Mutating a nanobody against otoraplin

The target is otoraplin from Gallus gallus: IFMDKLASKKLCADDDCVYTISLVRAEEDYNAPDCRFINIKKGQLIYVYSKLVKEKESGEFWAGSVYGEEYEDHMGTVGYFPRSLVSEQHVYQEANKTIPTTDIDFFCE

The starting nanobody, numbered sequentially like the target: QVQLQESGGGLVQPGGSLRLSCAASGFRIGRGAQYWVRQAPEKGLEWVSTIFFFGGPKYYKDSVKGRFTVSRDNAKNTLYLQMNSLKPEDAAQYYCAKPGPFFFRGNMEYDSRGQGTQVTVSS

Here is the predicted structure of the unmutated complex.
Amino acid sequence: IFMDKLASKKLCADDDCVYTISLVRAEEDYNAPDCRFINIKKGQLIYVYSKLVKEKESGEFWAGSVYGEEYEDHMGTVGYFPRSLVSEQHVYQEANKTIPTTDIDFFCE
Amino acid sequence: QVQLQESGGGLVQPGGSLRLSCAASGFRIGRGAQYWVRQAPEKGLEWVSTIFFFGGPKYYKDSVKGRFTVSRDNAKNTLYLQMNSLKPEDAAQYYCAKPGPFFFRGNMEYDSRGQGTQVTVSS
Repeated sequence: IFMDKLASKKLCADDDCVYTISLVRAEEDYNAPDCRFINIKKGQLIYVYSKLVKEKESGEFWAGSVYGEEYEDHMGTVGYFPRSLVSEQHVYQEANKTIPTTDIDFFCE
Repeated sequence: QVQLQESGGGLVQPGGSLRLSCAASGFRIGRGAQYWVRQAPEKGLEWVSTIFFFGGPKYYKDSVKGRFTVSRDNAKNTLYLQMNSLKPEDAAQYYCAKPGPFFFRGNMEYDSRGQGTQVTVSS
């Protein structure tokens, strides 16, 4: 299902937005309001792959997956979460490429 | 232009070893997650191994744990799969892959992969 866009642009480390930008720690719990977002719990580590460019009154959201979650391929589900709830622990590479979002960036179950 | 090229497959006897290589161009291997997947004639794509970015952990399908080792050489921009103690059930076309948009949403869709390299295990 295609959901409404949260932003028209995103910042990435590569053209496909698959390079890992950083590792962050959740400082608060977050319950995903819909399938575009992921649940996080305080203390979890999250790998970040892209950063939505904040627009108007919307919150600033980053896309990532929870490190160490048990999935078949061990990557975890990628989804959005509020930037304000995390602290950066390590930055692997800068997200300096501005890329338009598309419908696929907000496609989920 | 992103390209992935697998090599190193061949015919081996049960218990034998092979080392597969995946040369990448158009992106830097090691800056994101990389995968090995395989496809046998009667099956769809099957995940084999993941190597996480920047020295992150390595994971393996249970049936290959202890026998296969994934690695990469960032200077050569090349991913490897060392396969030891090969069994007939390991025979398949092996592909290396990088994530695509749907991959990060729990999908097994592998957006970019090479042509593959055939591994045949027979007496």

All structures and all changes in binding described here are computed, not measured.

The first mutant combines T50Y and Y59H in the binder's CDR2 loop with F104I in CDR3. The starting nanobody cannot be placed reliably on the target, so the old contacts are unknown. With these mutations, the predicted association deteriorates. The mutant's placement is also uncertain, leaving no structural explanation, and the starting design remains the parent sequence.

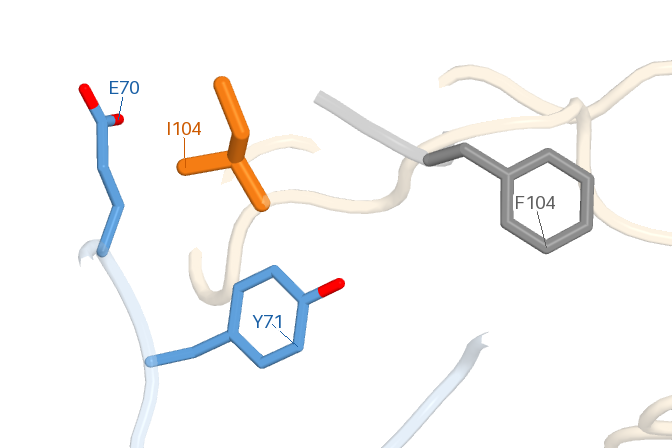
F104I near target E70 and Y71, with the old binder overlaid on the new pose, the old side chain gray, the new one orange and target residues blue. The close-ups each come from a single predicted structure, whose polar contacts are dashed; the text counts only contacts that most of the models share.

R28T in CDR1 is next joined by F102S and F104V in CDR3, again at positions without known partners. Predicted binding probably deteriorates versus the parent sequence, which is kept. Two aromatic rings are removed, but no dependable model shows whether they matter.

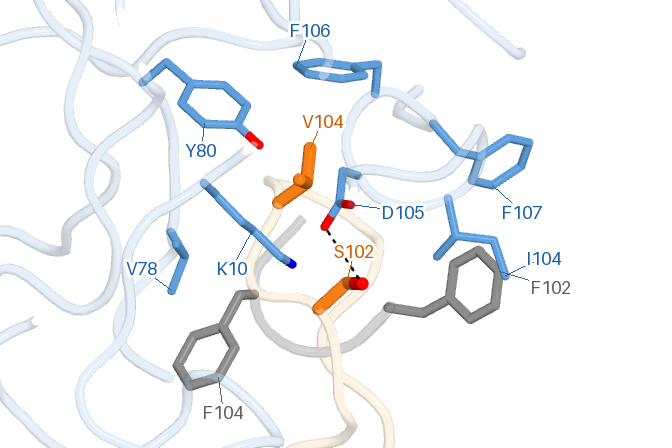
F104V and F102S, with target residues including Y80, I104 and F107.

R28F, P57I and Y59S alter CDR1 and CDR2, where the old contacts are likewise undefined. With these in place, the nanobody is expected to bind more loosely, and they are dropped. The binding geometry remains unresolved, as does the cause.

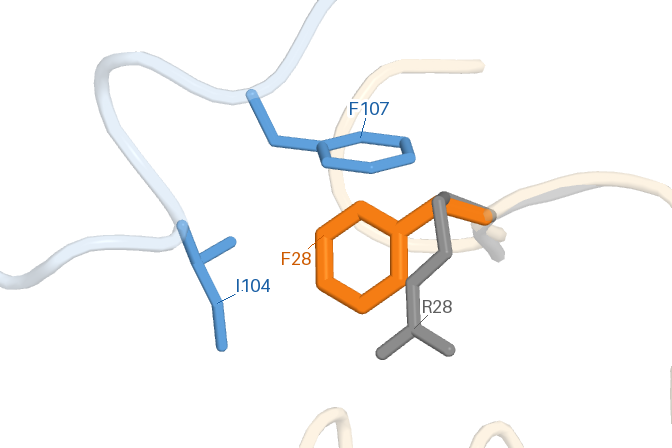
R28F near target I104 and F107.

F52E, F53P and G55E bring two acids and a proline into CDR2, replacing residues with no assignable contacts. Modelled binding surpasses that of the parent sequence, and all three are carried forward. A defined complex now emerges: binder E52 rests against target Y47, binder P53 meets target T20, and E55 has no lasting partner. Shedding two bulky rings may let the loop settle, although no single mutation can be credited.

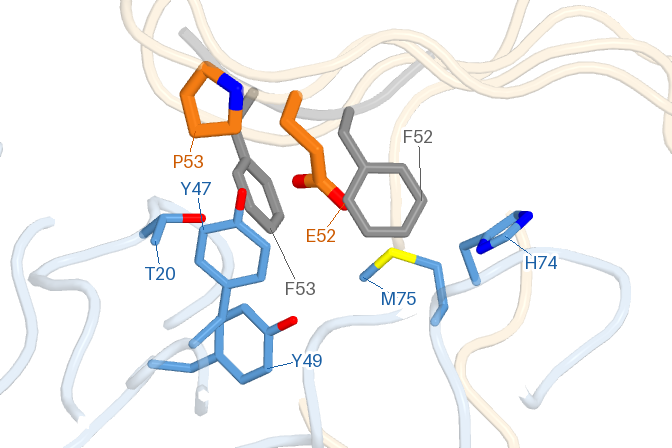
F52E and F53P, with target residues including T20, Y47 and Y49.

The next mutant carries E52V, P57H and R105Y. Beforehand, binder E52 and P57 lie against target Y47 and Y67 respectively, while R105 grazes target T77 and V78. Binding is predicted to be probably weaker, so the parent sequence stays. V52 keeps the Y47 contact, H57 hydrogen-bonds to Y67, and Y105 bonds to target D73 and contacts M75. However, the binder shifts and its F104 leaves target D105 and F106, a loss that may outweigh the added bonds.

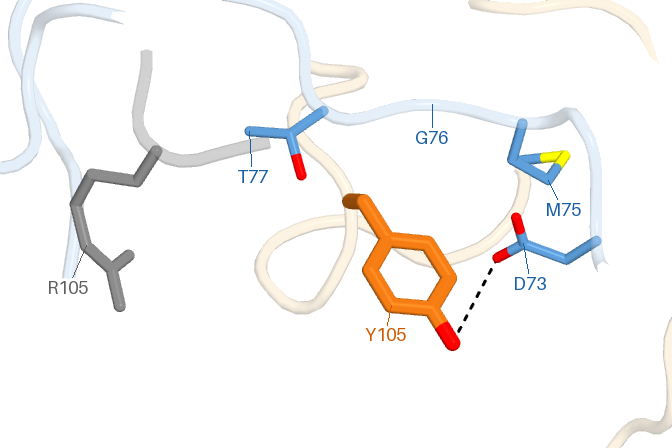
R105Y beside target D73, M75, G76 and T77.

R28P, F54P and F104S involve all three loops. Binder R28 has a backbone hydrogen bond to target Y19, F54 lies against target Y92 and Q93, and F104 nestles among target R36, G79, Y80, D105, F106 and F107. This mutant falls far short of the parent sequence in predicted binding and is discarded. It can no longer be placed reliably. Proline restricts the backbone and lacks an amide hydrogen, so either new proline could disrupt a contact loop.

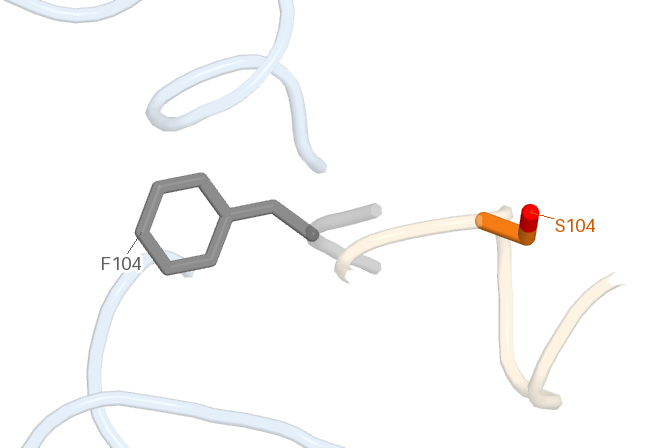
F104S, with no target residue near enough to be drawn.

F104S returns, now with R28K and P101A; the original P101 only brushes target D16 and V18. The predicted association seems to hold, and the parent sequence is retained. K28 preserves the backbone bond to target Y19, while S104 merely skims target I104. In the shifted complex, binder E52 gains a hydrogen bond to target Y47 and binder K98 loses its salt bridge to target D16. The F104 ring thus appears dispensable here, which points to the prolines in the previous mutant's large loss.

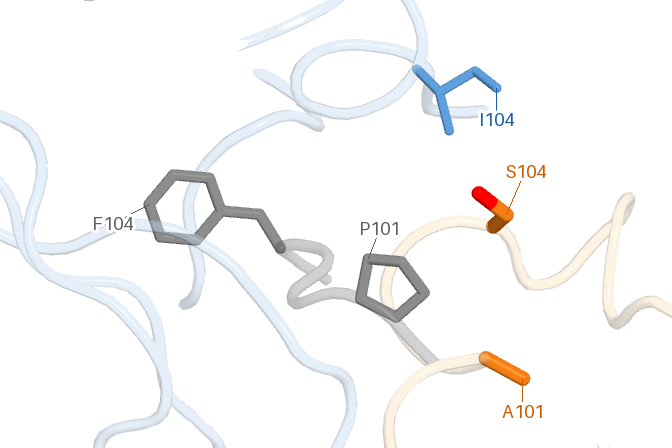
F104S and P101A, with target I104.

P57T alone replaces the proline that leans on target Y67. With threonine there, the nanobody is predicted to bind more loosely, so proline stays. T57 makes only glancing contact with target Y67 and E69, and binder E52 and P53 lose their packing against target Y47 and T20. The proline ring probably both supplies a nonpolar surface and holds CDR2 in shape.

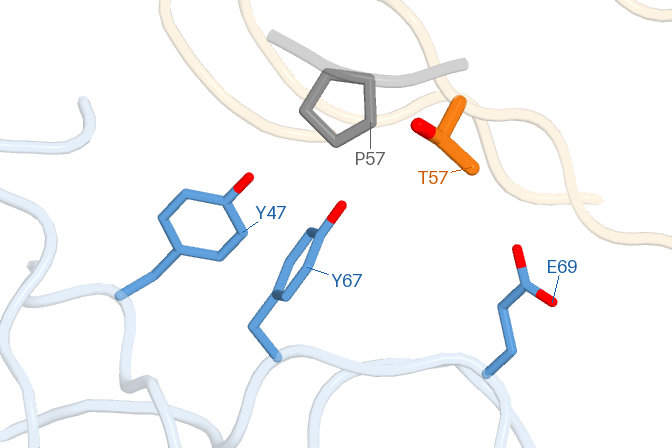
P57T near target Y47, Y67 and E69.

Y35W, P99F and G106L enlarge three binder residues: Y35 contacts target M75, P99 contacts target V18, and G106 lightly meets target G76 to V78. Computed binding probably trails that of the parent sequence, and the set is left behind. W35 keeps M75 and bonds to the target's D73 backbone, F99 moves to target Y49 and V78, and L106 reaches target M75 and G76. The added bulk may displace CDR3, since binder K98 loses its salt bridge and F104 some packing, though similar losses are tolerated in the mutant containing P101A.

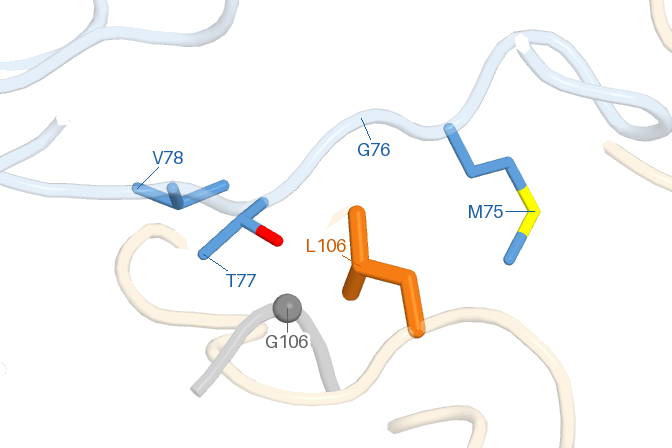
G106L beside target M75, G76, T77 and V78.

A33H replaces a small CDR1 residue that touches target M75. Predicted binding improves relative to the parent sequence, and the mutation is adopted. H33 lies against target Y47 and Y49 and hydrogen-bonds to Y49, while the binder shifts and its F104 leaves target F106. The gain belongs to this one mutation, plausibly because a compact polar ring offers these strand tyrosines both a flat surface and a bonding partner.

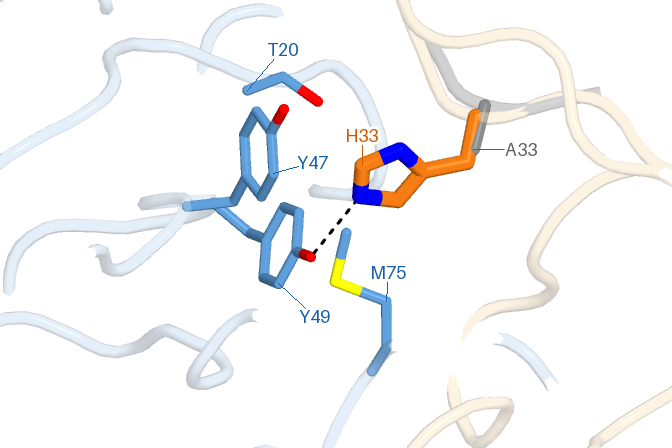
A33H among target T20, Y47, Y49 and M75.

G100N, F103L and F104R remodel CDR3. Binder G100 grazes target V18, F103 presses on it, and F104 now contacts target Y49 and V78, pairing backbones with V78. This mutant underperforms the parent sequence in predicted binding and is not kept. N100 remains peripheral, L103 meets target I104, and R104 forms a salt bridge with target D73. That charge pair apparently cannot repay the loss of the V78 pairing and of binder H33's bond to Y49.

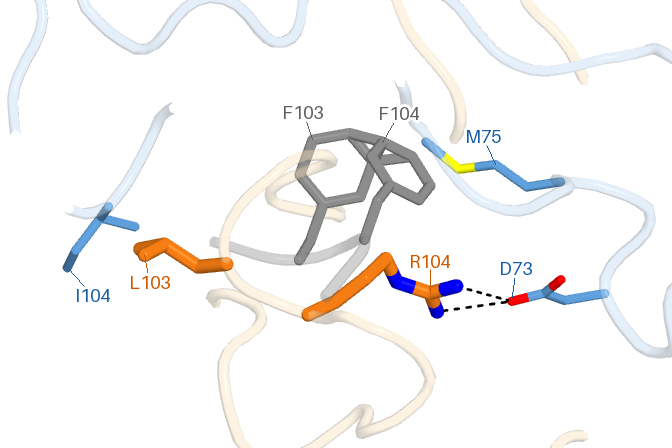
F104R and F103L, with target D73, M75 and I104.

H33Y, P53L and N107D change the histidine at target Y47 and Y49, the proline at target T20, and an asparagine that skims target T77. With them, the modelled association deteriorates sharply, and the parent sequence stands. Y33 contacts target Y49 and M75 without the hydrogen bond, L53 spreads over target T20, Y47 and Y92, and D107 brushes target H74. Binder F54 also loses target Y92 and Q93. Tyrosine may be too large for position 33, though its effect is not isolated.

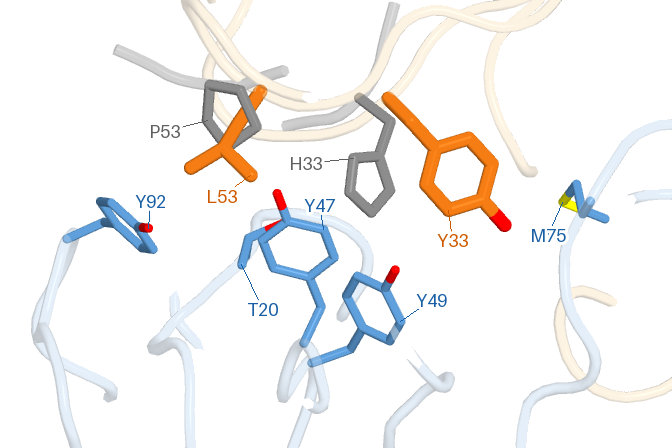
H33Y and P53L, with target T20, Y47, Y49, M75 and Y92.

G32S, P53F and P101I follow. Binder G32 lightly touches target V18 to T20, P53 sits on T20, and P101 now rests on target D16. Predicted binding holds steady versus the parent sequence, which is kept. S32 contacts target V18 and Y19, F53 covers target T20, Y47 and Y92, and I101 reaches target Y80 and D105. Lost packing by binder E52, F54 and Y59 may cancel these gains. Bulk at position 53 therefore seems insufficient to explain the preceding drop.

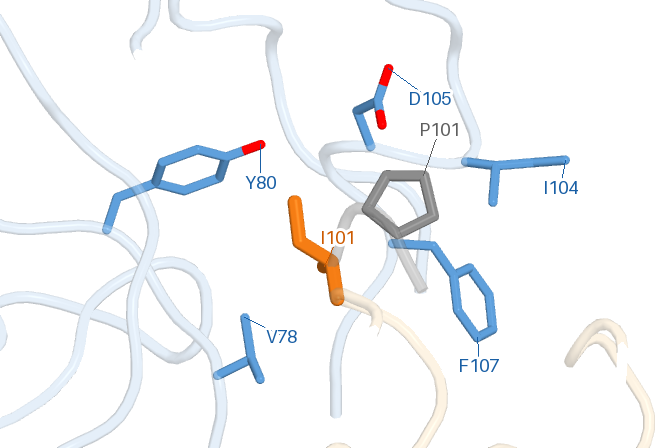
P101I, with target residues including Y80 and D105.

P53N is combined with M108L and D111L in CDR3. Binder P53 contacts target T20, M108 scarcely reaches target D73, and D111 has no stable partner. With these mutations, the nanobody is predicted to bind more tightly, and all three are adopted. N53 adds a hydrogen bond to T20 while keeping its packing, and both leucines, along with binder Y35, gather around target M75. A polar partner for threonine and a nonpolar cover for methionine could both help, but their shares cannot be separated.

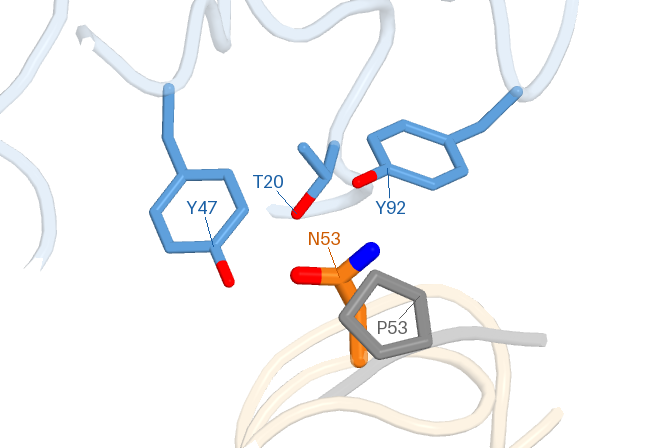
P53N beside target T20, Y47 and Y92.

This mutant is the best design overall, with a confidently modelled interface and far better predicted binding than the start. It carries A33H, F52E, F53N, G55E, M108L and D111L: QVQLQESGGGLVQPGGSLRLSCAASGFRIGRGHQYWVRQAPEKGLEWVSTIENFEGPKYYKDSVKGRFTVSRDNAKNTLYLQMNSLKPEDAAQYYCAKPGPFFFRGNLEYLSRGQGTQVTVSS

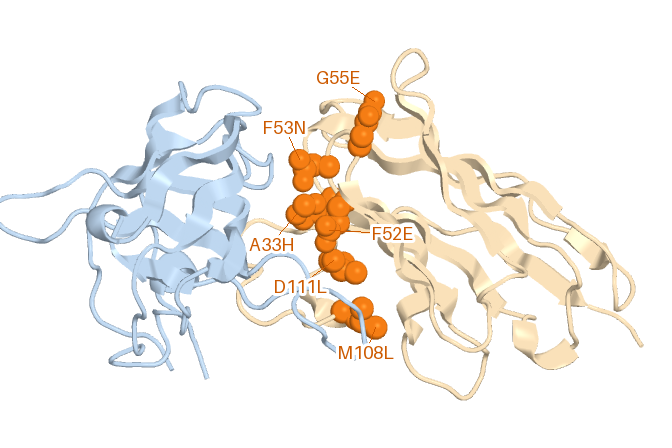
The final complex, with the target pale blue, the binder pale orange and side chains that differ from the start as orange spheres.

The predictions favor polar side chains that both pack and hydrogen-bond at target Y49, Y47 and T20, supplied respectively by binder H33, E52 and N53. Only the histidine's benefit is shown in isolation. They also favor nonpolar or aromatic cover for target M75, from binder Y35, L108 and L111, and a proline at position 57 against target Y67.

Around these, binder R28, R31 and F104 use their backbones to bond to target Y19, T20 and V78, and the side chains at 28 and 104 appear to allow some variation. The binder's aromatic F54 covers target Y92 and Q93, its framework W47 lies along target E72 to H74, and its positive K98 pairs with target D16. The predictions disfavor threonine at 57, and combinations that put proline at 28 and 54, tyrosine at 33, arginine at 104, or extra bulk at 35, 99 and 106. New contacts seem to offer little when they pull established ones apart.